# Single and paired changes in a nanobody against a stress-response A/B barrel protein

The surface that the starting nanobody covered on its target, a stress-response A/B barrel domain-containing protein, comprised a loop, neighbouring strands and the start of a helix. All structures and binding outcomes reported here were computed, and none was measured.

Target sequence: MIKHIVFFKLKDRAPEKVQETVAVLRNMEGKIPQLLSIEVGADIIRSERSFDIALVTVVASLDDLQAYQVHPEHKKVIAHINEVKEVSYAVDYEI

Starting nanobody: QVQLQESGGGLVQAGGSLRLSCAASAANIEFYRMGWYRQAPGKERAAAAAAYPNGATTAADSVKGRFTISRDNAKNTVYLQMNSLKPEDTAVYYCAAVLSSSSDEVYWGQGTQVTVSS

Predicted structure:
Amino acid sequence: MIKHIVFFKLKDRAPEKVQETVAVLRNMEGKIPQLLSIEVGADIIRSERSFDIALVTVVASLDDLQAYQVHPEHKKVIAHINEVKEVSYAVDYEI
Amino acid sequence: QVQLQESGGGLVQAGGSLRLSCAASAANIEFYRMGWYRQAPGKERAAAAAAYPNGATTAADSVKGRFTISRDNAKNTVYLQMNSLKPEDTAVYYCAAVLSSSSDEVYWGQGTQVTVSS
């Protein structure tokens, strides 16, 4: 199985904007068969090195990771994320 | 905790149908994300369909319109109705359970072989 983790920092970091984006990410739940698991969290420390949002997902394989990334529901979410994010970073590893 | 046992696999001609069953024990599936996965020889395990606690279902593009997942919480069982079968559907089919959308703990069945001949 593959764990896919993404951290997002938003252009507008107001708590209301962070929660709107969390809701957009959570809206993928129940719609993408390749997602075994999805967790979305807003940062609570808000320090200089903090990002705003963590997206943690599990998929069965690299093929399923690719299928998730091109899924229409994921594309809708990425369109929104690209409008609001300043930067994002990702890590992918086997579990 | 949850234990899964698949059944209903076998040999079928292309264009035919099969229904797979996944019987669960040691836990109620009512609160689980249930799924069917398949692994063809030499390939990675891939999602076929999923059924969620809220009643929603999804299917992978490769089987959409042909495979239908359903759950019967009273029987603690999940089904995969497979129609218009193709040789490419030949695989071992696994049932999977995840208790929470944020859990990375996945419970797998032992698998059932489906072979689709031309």
């Amino acid at each position: 199985m593959i764990k896919h983790i993404v951290f997002f920092k938003l252009k507008d970091r107001a708590p209301e904007k962070v929660q709107e984006t969390v809701a957009v990410l959570r809206n993928m739940e129940g719609k993408i068969p390749q997602l075994l698991s999805i967790e979305v969290g807003a940062d609570i420390i808000r320090s200089e090195r903090s990002f705003d949002i963590a997206l943690v997902t599990v998929v069965a394989s690299l093929d399923d990771l690719q299928a998730y990334q091109v899924h229409p529901e994921h594309k809708k979410v990425i369109a929104h994320i690209n409008e609001v994010k300043e930067v994002s970073y990702a890590v992918d590893y086997e579990i | 905790q949850v234990q899964l046992q698949e059944s209903g696999g076998g040999l079928v001609q292309a264009g035919g149908s099969l229904r797979l069953s996944c019987a669960a024990s040691a836990a109620n599936i009512e609160f689980y994300r249930m799924g069917w996965y398949r692994q063809a020889p030499g390939k990675e395990r891939a999602a076929a369909a999923a059924a969620y606690p809220n009643g929603a279902t999804t299917a992978a593009d490769s089987v959409k319109g042909r495979f239908t997942i359903s759950r019967d919480n009273a029987k603690n069982t999940v089904y995969l109705q497979m129609n218009s079968l193709k040789p490419e559907d030949t695989a071992v089919y696994y049932c999977a359970a995840v208790l929470s959308s944020s859990s990375d703990e996945v419970y797998w069945g032992q698998g059932t072989q489906v072979t689709v001949s031309s």

Residues were numbered sequentially along each chain, without an antibody scheme. The binder's CDR1 and CDR2 met the target loop around P33, while CDR3 ran from E29 across L36–E39 to M1 and K3. The framework lay against P33, Q34, L36 and A60–D64. Each mutant was made from the best design so far, the incumbent, and compared with it.

## 1. T58Q/S102W

T58Q/S102W was predicted to bind far more weakly. The binder's T58, in CDR2, had packed against target K31 and P33, and S102, in CDR3, against E39. The mutant had no reliable pose. Both replacements were larger and may have crowded the interface, but their effects could not be separated.

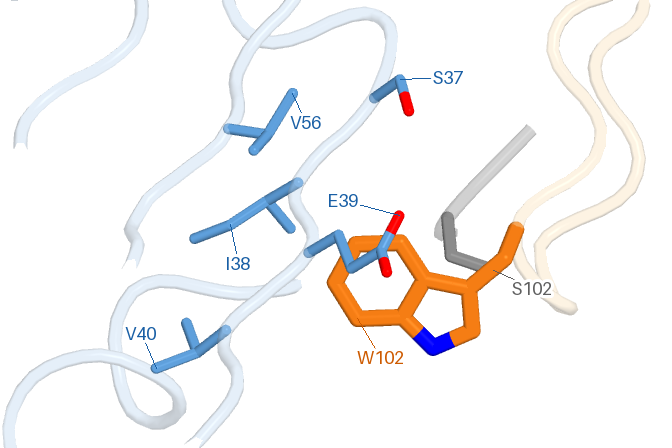
S102W overlaid on the earlier pose near target S37, I38 and E39, with the old side chain gray, the new one orange and target residues blue. Here and below, any dashes link polar atoms that lie close in one sampled model; only those that persist from model to model count as bonds in the text.

## 2. E105L

With E105L, predicted binding was much weaker. This CDR3 glutamate had made no lasting contact with the target, yet exchanging it for a hydrophobic leucine left the complex without a dependable pose. The contacts did not explain the loss.

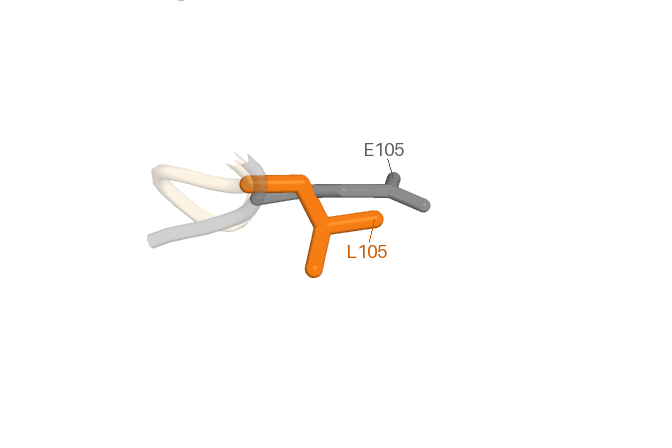
E105L overlaid on the earlier pose, with no target residue near enough to be drawn.

## 3. S101W/S102P

The CDR3 pair S101W/S102P was far inferior by the score. The binder's S101 had hydrogen-bonded to target E29 and, through its backbone, to S37 and I38, while S102 rested on E39. The mutant could not be placed with confidence. A bulky indole or a proline-constrained backbone could each have disturbed this strand-like pairing.

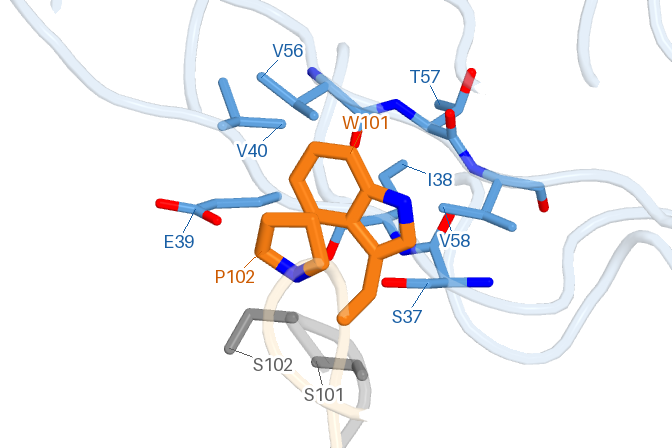
S101W/S102P overlaid on the earlier pose beside target S37, I38, E39 and V40.

## 4. S103P/D104S

S103P/D104S was predicted to bind more tightly and became the incumbent. In CDR3, P103 kept the backbone hydrogen bond to target S37 and packed against E39, which S102 ceased to touch. S104 replaced the aspartate's salt bridge to target K3 with a hydrogen bond, and framework W108 gained packing on target M1 and L36. Proline may have stiffened the loop favorably, although neither change was tested alone.

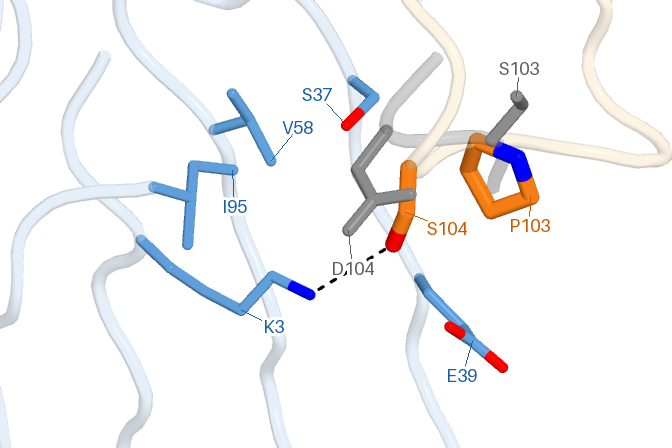
S103P/D104S with target K3, S37 and E39.

## 5. R33E

R33E was predicted to weaken binding sharply. The binder's R33, in CDR1, had hydrogen-bonded to the backbone of target P33 and L35 and packed against L36. No credible pose emerged with glutamate, probably because it is shorter and cannot donate hydrogen bonds to backbone carbonyls.

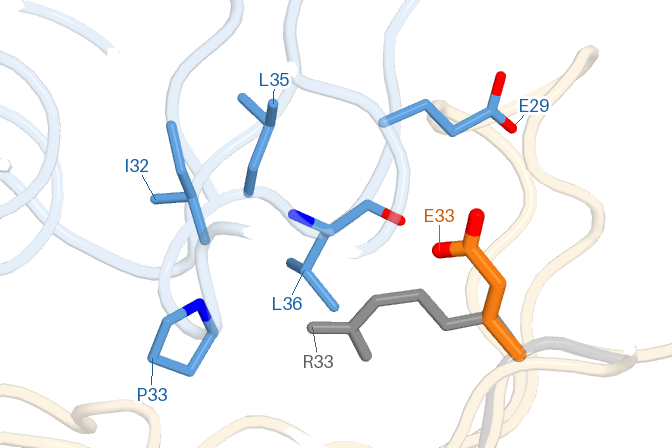
R33E overlaid on the earlier pose near target P33, L35 and L36.

## 6. V98L

Predicted binding was far weaker for V98L. The binder's V98, at the base of CDR3, had packed against target L36, whereas the mutant's placement was uncertain. Leucine is also hydrophobic, so the likelier problem was its greater length or different branching.

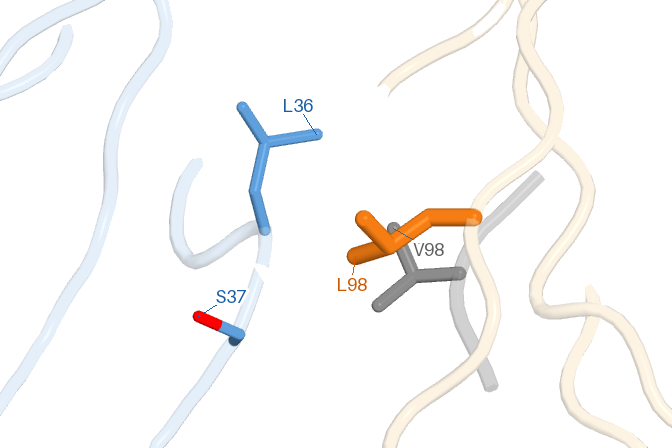
V98L beside target L36 and S37.

## 7. S104D/V106L

The mutant S104D/V106L was markedly inferior by the score. In CDR3, S104 had hydrogen-bonded to target K3, and V106 had packed against M1 and L36. Although aspartate had formed a salt bridge to K3 in the starting design, this mutant yielded no trustworthy pose. Leucine may have fitted poorly, or aspartate may have been ill suited to follow P103.

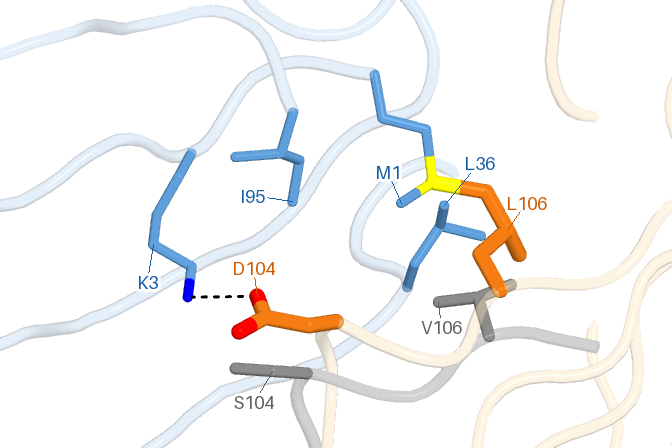
S104D/V106L with target M1, K3 and L36.

## 8. V106D

V106D was predicted to bind much more weakly. It put a carboxylate where the binder's valine had covered the nonpolar side chains of target M1 and L36, and no pose was well supported. The cost of burying a charge there was a plausible cause.

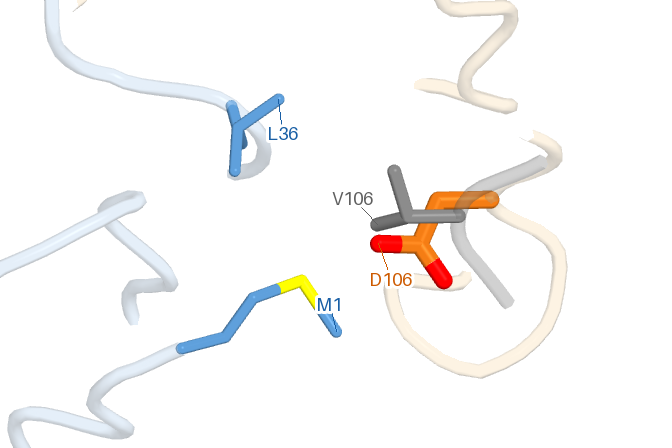
V106D overlaid on the earlier pose beside target M1 and L36.

## 9. R33W/T58W

For R33W/T58W, predicted binding was again far weaker. The binder's R33 had bonded to the backbone of target P33 and L35, and T58 had lain against K31 and P33. The mutant's position remained unresolved. Tryptophan lacks arginine's several hydrogen-bond donors and is much bulkier than threonine, so either change could have been responsible.

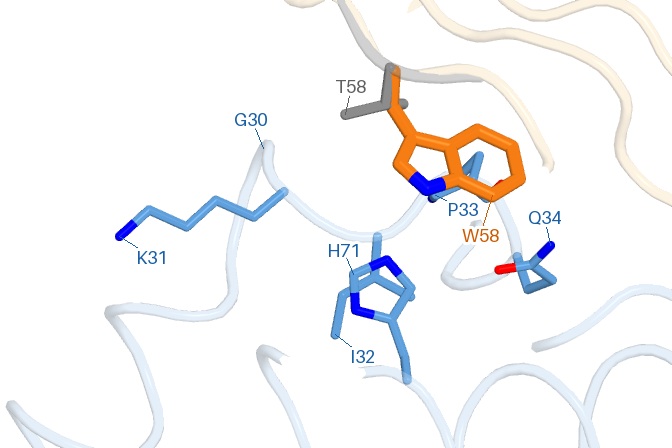
T58W overlaid on the earlier pose near target G30, K31, I32 and P33.

## 10. A59V

A59V left predicted binding essentially unchanged and was not carried forward. At this CDR2 position, alanine and valine alike only grazed target P33, suggesting that the added methyl groups found little to pack against.

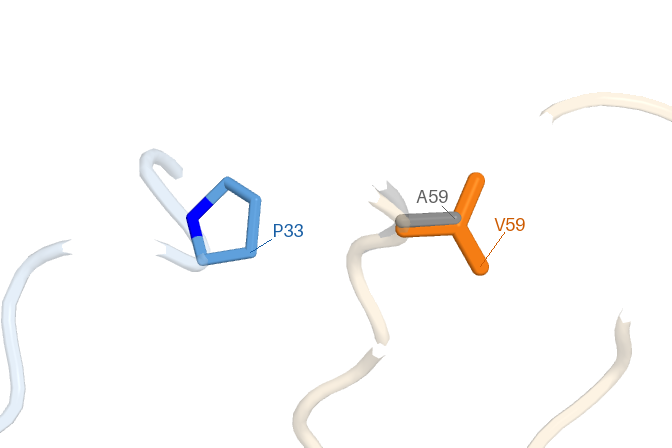
A59V next to target P33.

## 11. T58R/V98A

T58R/V98A was predicted to weaken binding greatly. The binder's T58 had packed against target K31 and P33, and V98 against L36, but the mutant had no convincing pose. Arginine brought a positive charge near K31, while alanine offered less surface to L36. Either could have contributed.

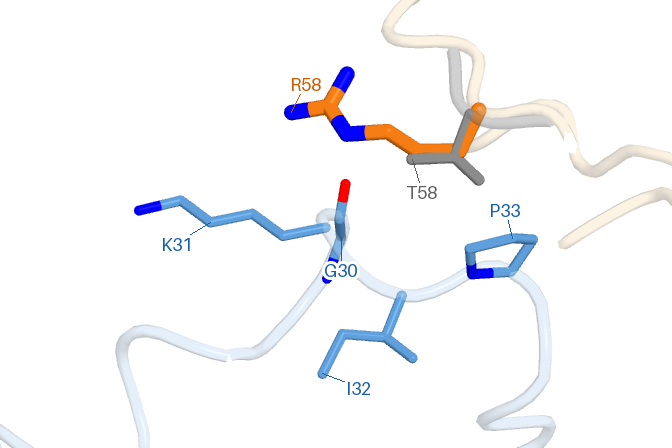
T58R near target G30, K31, I32 and P33.

## 12. V98I

V98I was far inferior by the score. Isoleucine kept valine's β-branching and added only one carbon, yet the packing on target L36 gave way to an uncertain pose. Together with V98L, this suggested that the site had little spare room.

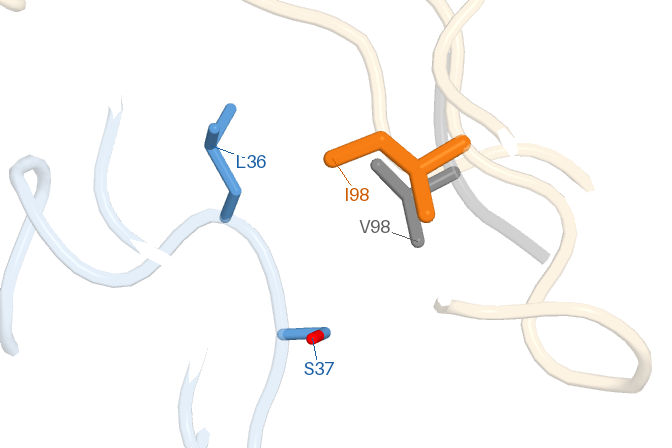
V98I beside target L36 and S37.

## 13. Y52W

Y52W was predicted to bind far more weakly. The binder's Y52, in CDR2, had lain on target G30 and hydrogen-bonded to the backbone of I32. The mutant was not reliably placed. Tryptophan is aromatic too, but presumably could not reproduce the fit of tyrosine's ring and hydroxyl.

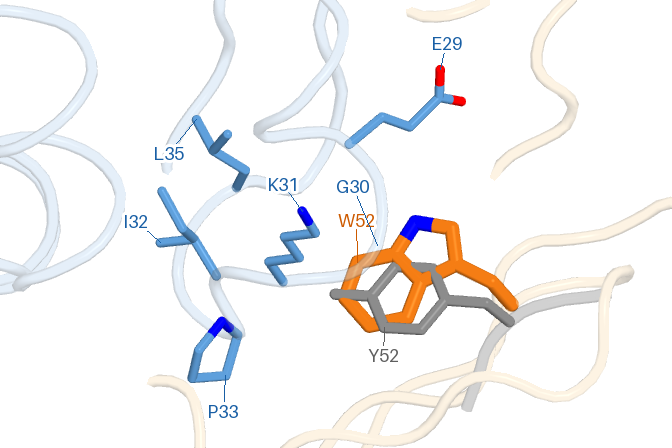
Y52W with target G30, K31, I32 and P33.

## 14. T58N

T58N was predicted to strengthen binding and was carried forward. Threonine had only packed against target K31 and P33, whereas asparagine kept the P33 contact and hydrogen-bonded to the backbone of G30 and K31. Its short amide appeared well matched to the loop's exposed main chain. The earlier glutamine, tryptophan and arginine had each come with a second change, preventing a direct comparison.

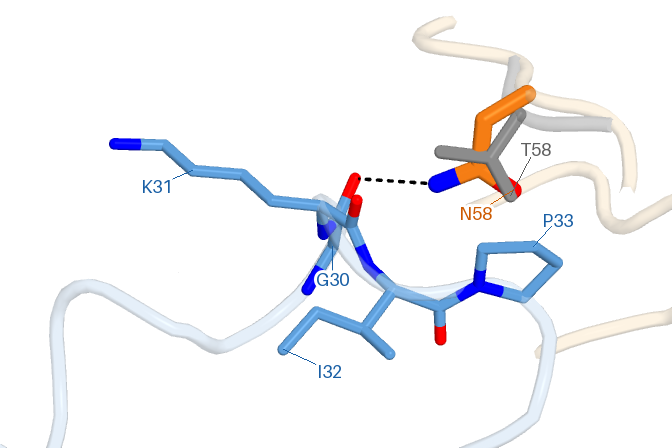
T58N with target G30, K31, I32 and P33.

## 15. Y52M/A56R

With the CDR2 pair Y52M/A56R, predicted binding was much weaker. The binder's Y52 had packed on target G30, A56 had made no persistent contact, and the mutant lacked a dependable pose. Losing the tyrosine ring was a plausible cause, but an effect of the arginine could not be excluded.

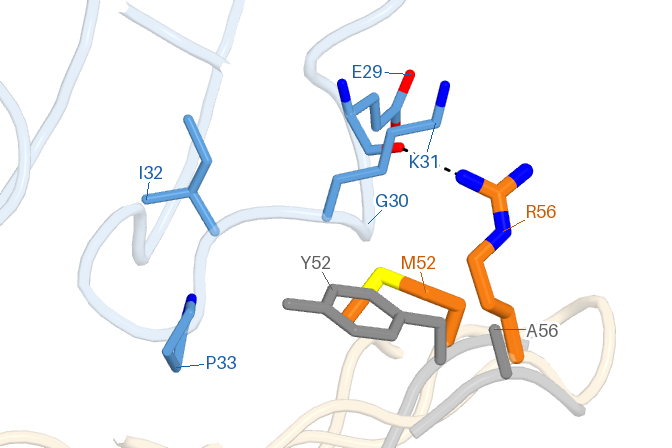
Y52M/A56R near target E29, G30, K31 and P33.

## 16. S100K

S100K was superior by the score and became the incumbent. Serine at this CDR3 position had made no steady contact, whereas lysine formed a salt bridge with target E29. Its length and positive charge probably accounted for the gain, bringing an acidic loop residue within reach.

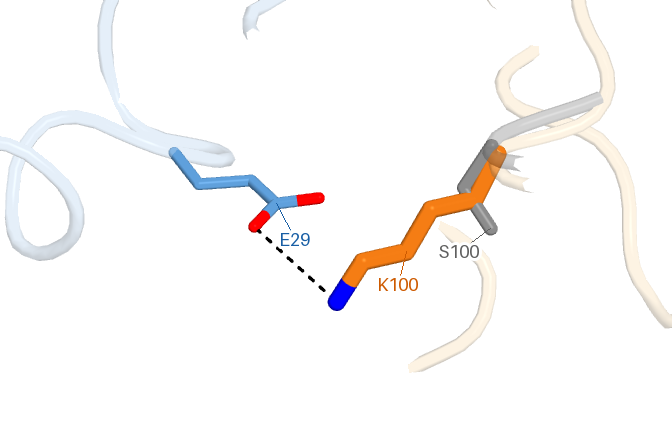
S100K with target E29.

## 17. R33A

R33A was predicted to weaken binding severely. Alanine removed the side chain that had bonded to the backbone of target P33 and L35 and packed against L36, and no reliable pose remained. Since alanine added neither charge nor bulk, the loss of arginine's own contacts was the simplest explanation here and for R33E.

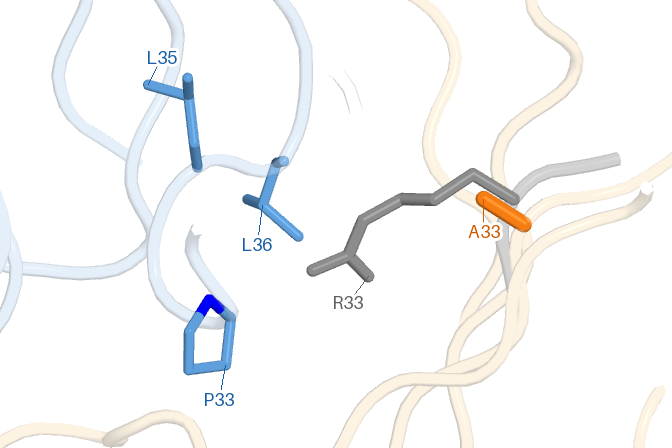
R33A near target P33, L35 and L36.

## 18. Y52I

Y52I was predicted to bind much more weakly. Isoleucine still packed on target G30 but lacked tyrosine's hydrogen bond to the I32 backbone. The binder's N58 and E44 also lost their bonds to the backbone of target K31 and D63, respectively. Nonpolar contact alone thus seemed insufficient at this position.

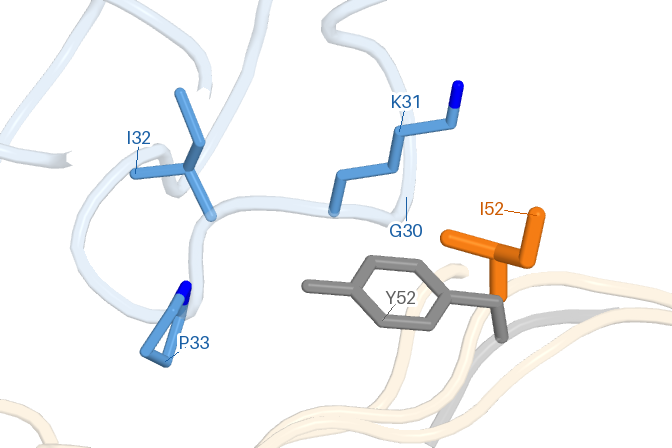
Y52I with target G30, K31, I32 and P33.

## The final design

The best design carried T58N/S100K/S103P/D104S. It was predicted to bind far more tightly than the starting nanobody, although its interface was modelled with only moderate confidence.

Final nanobody: QVQLQESGGGLVQAGGSLRLSCAASAANIEFYRMGWYRQAPGKERAAAAAAYPNGATNAADSVKGRFTISRDNAKNTVYLQMNSLKPEDTAVYYCAAVLKSSPSEVYWGQGTQVTVSS

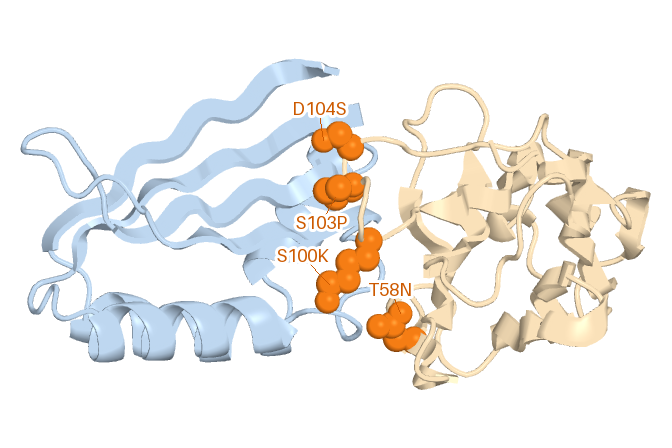
The whole final complex, with the target pale blue, the binder pale orange and the side chains that differ from the start as orange spheres.

## What the target wants from a binder

Along the target's G30–L35 loop, the predictions favored side chains that hydrogen-bond to exposed backbone: arginine at binder position 33, tyrosine at 52 and asparagine at 58. They also favored lysine at 100, opposite target E29, and the pair P103/S104, which bonded to target S37 and K3.

Target L36 and M1 formed a nonpolar patch, on which compact valines at binder positions 98 and 106 were preferred. Framework W108 covered both residues and Y37 covered L36, while E44, R45 and A47 contacted target S61–D64. None of these framework positions was varied.

The predictions argued against replacing binder R33 or Y52, enlarging V98, putting a negative charge at 106, or introducing the bulky substitutions tried around 101–102. They also disfavored leucine in place of E105, so even a position without steady target contact could not be assumed free to change.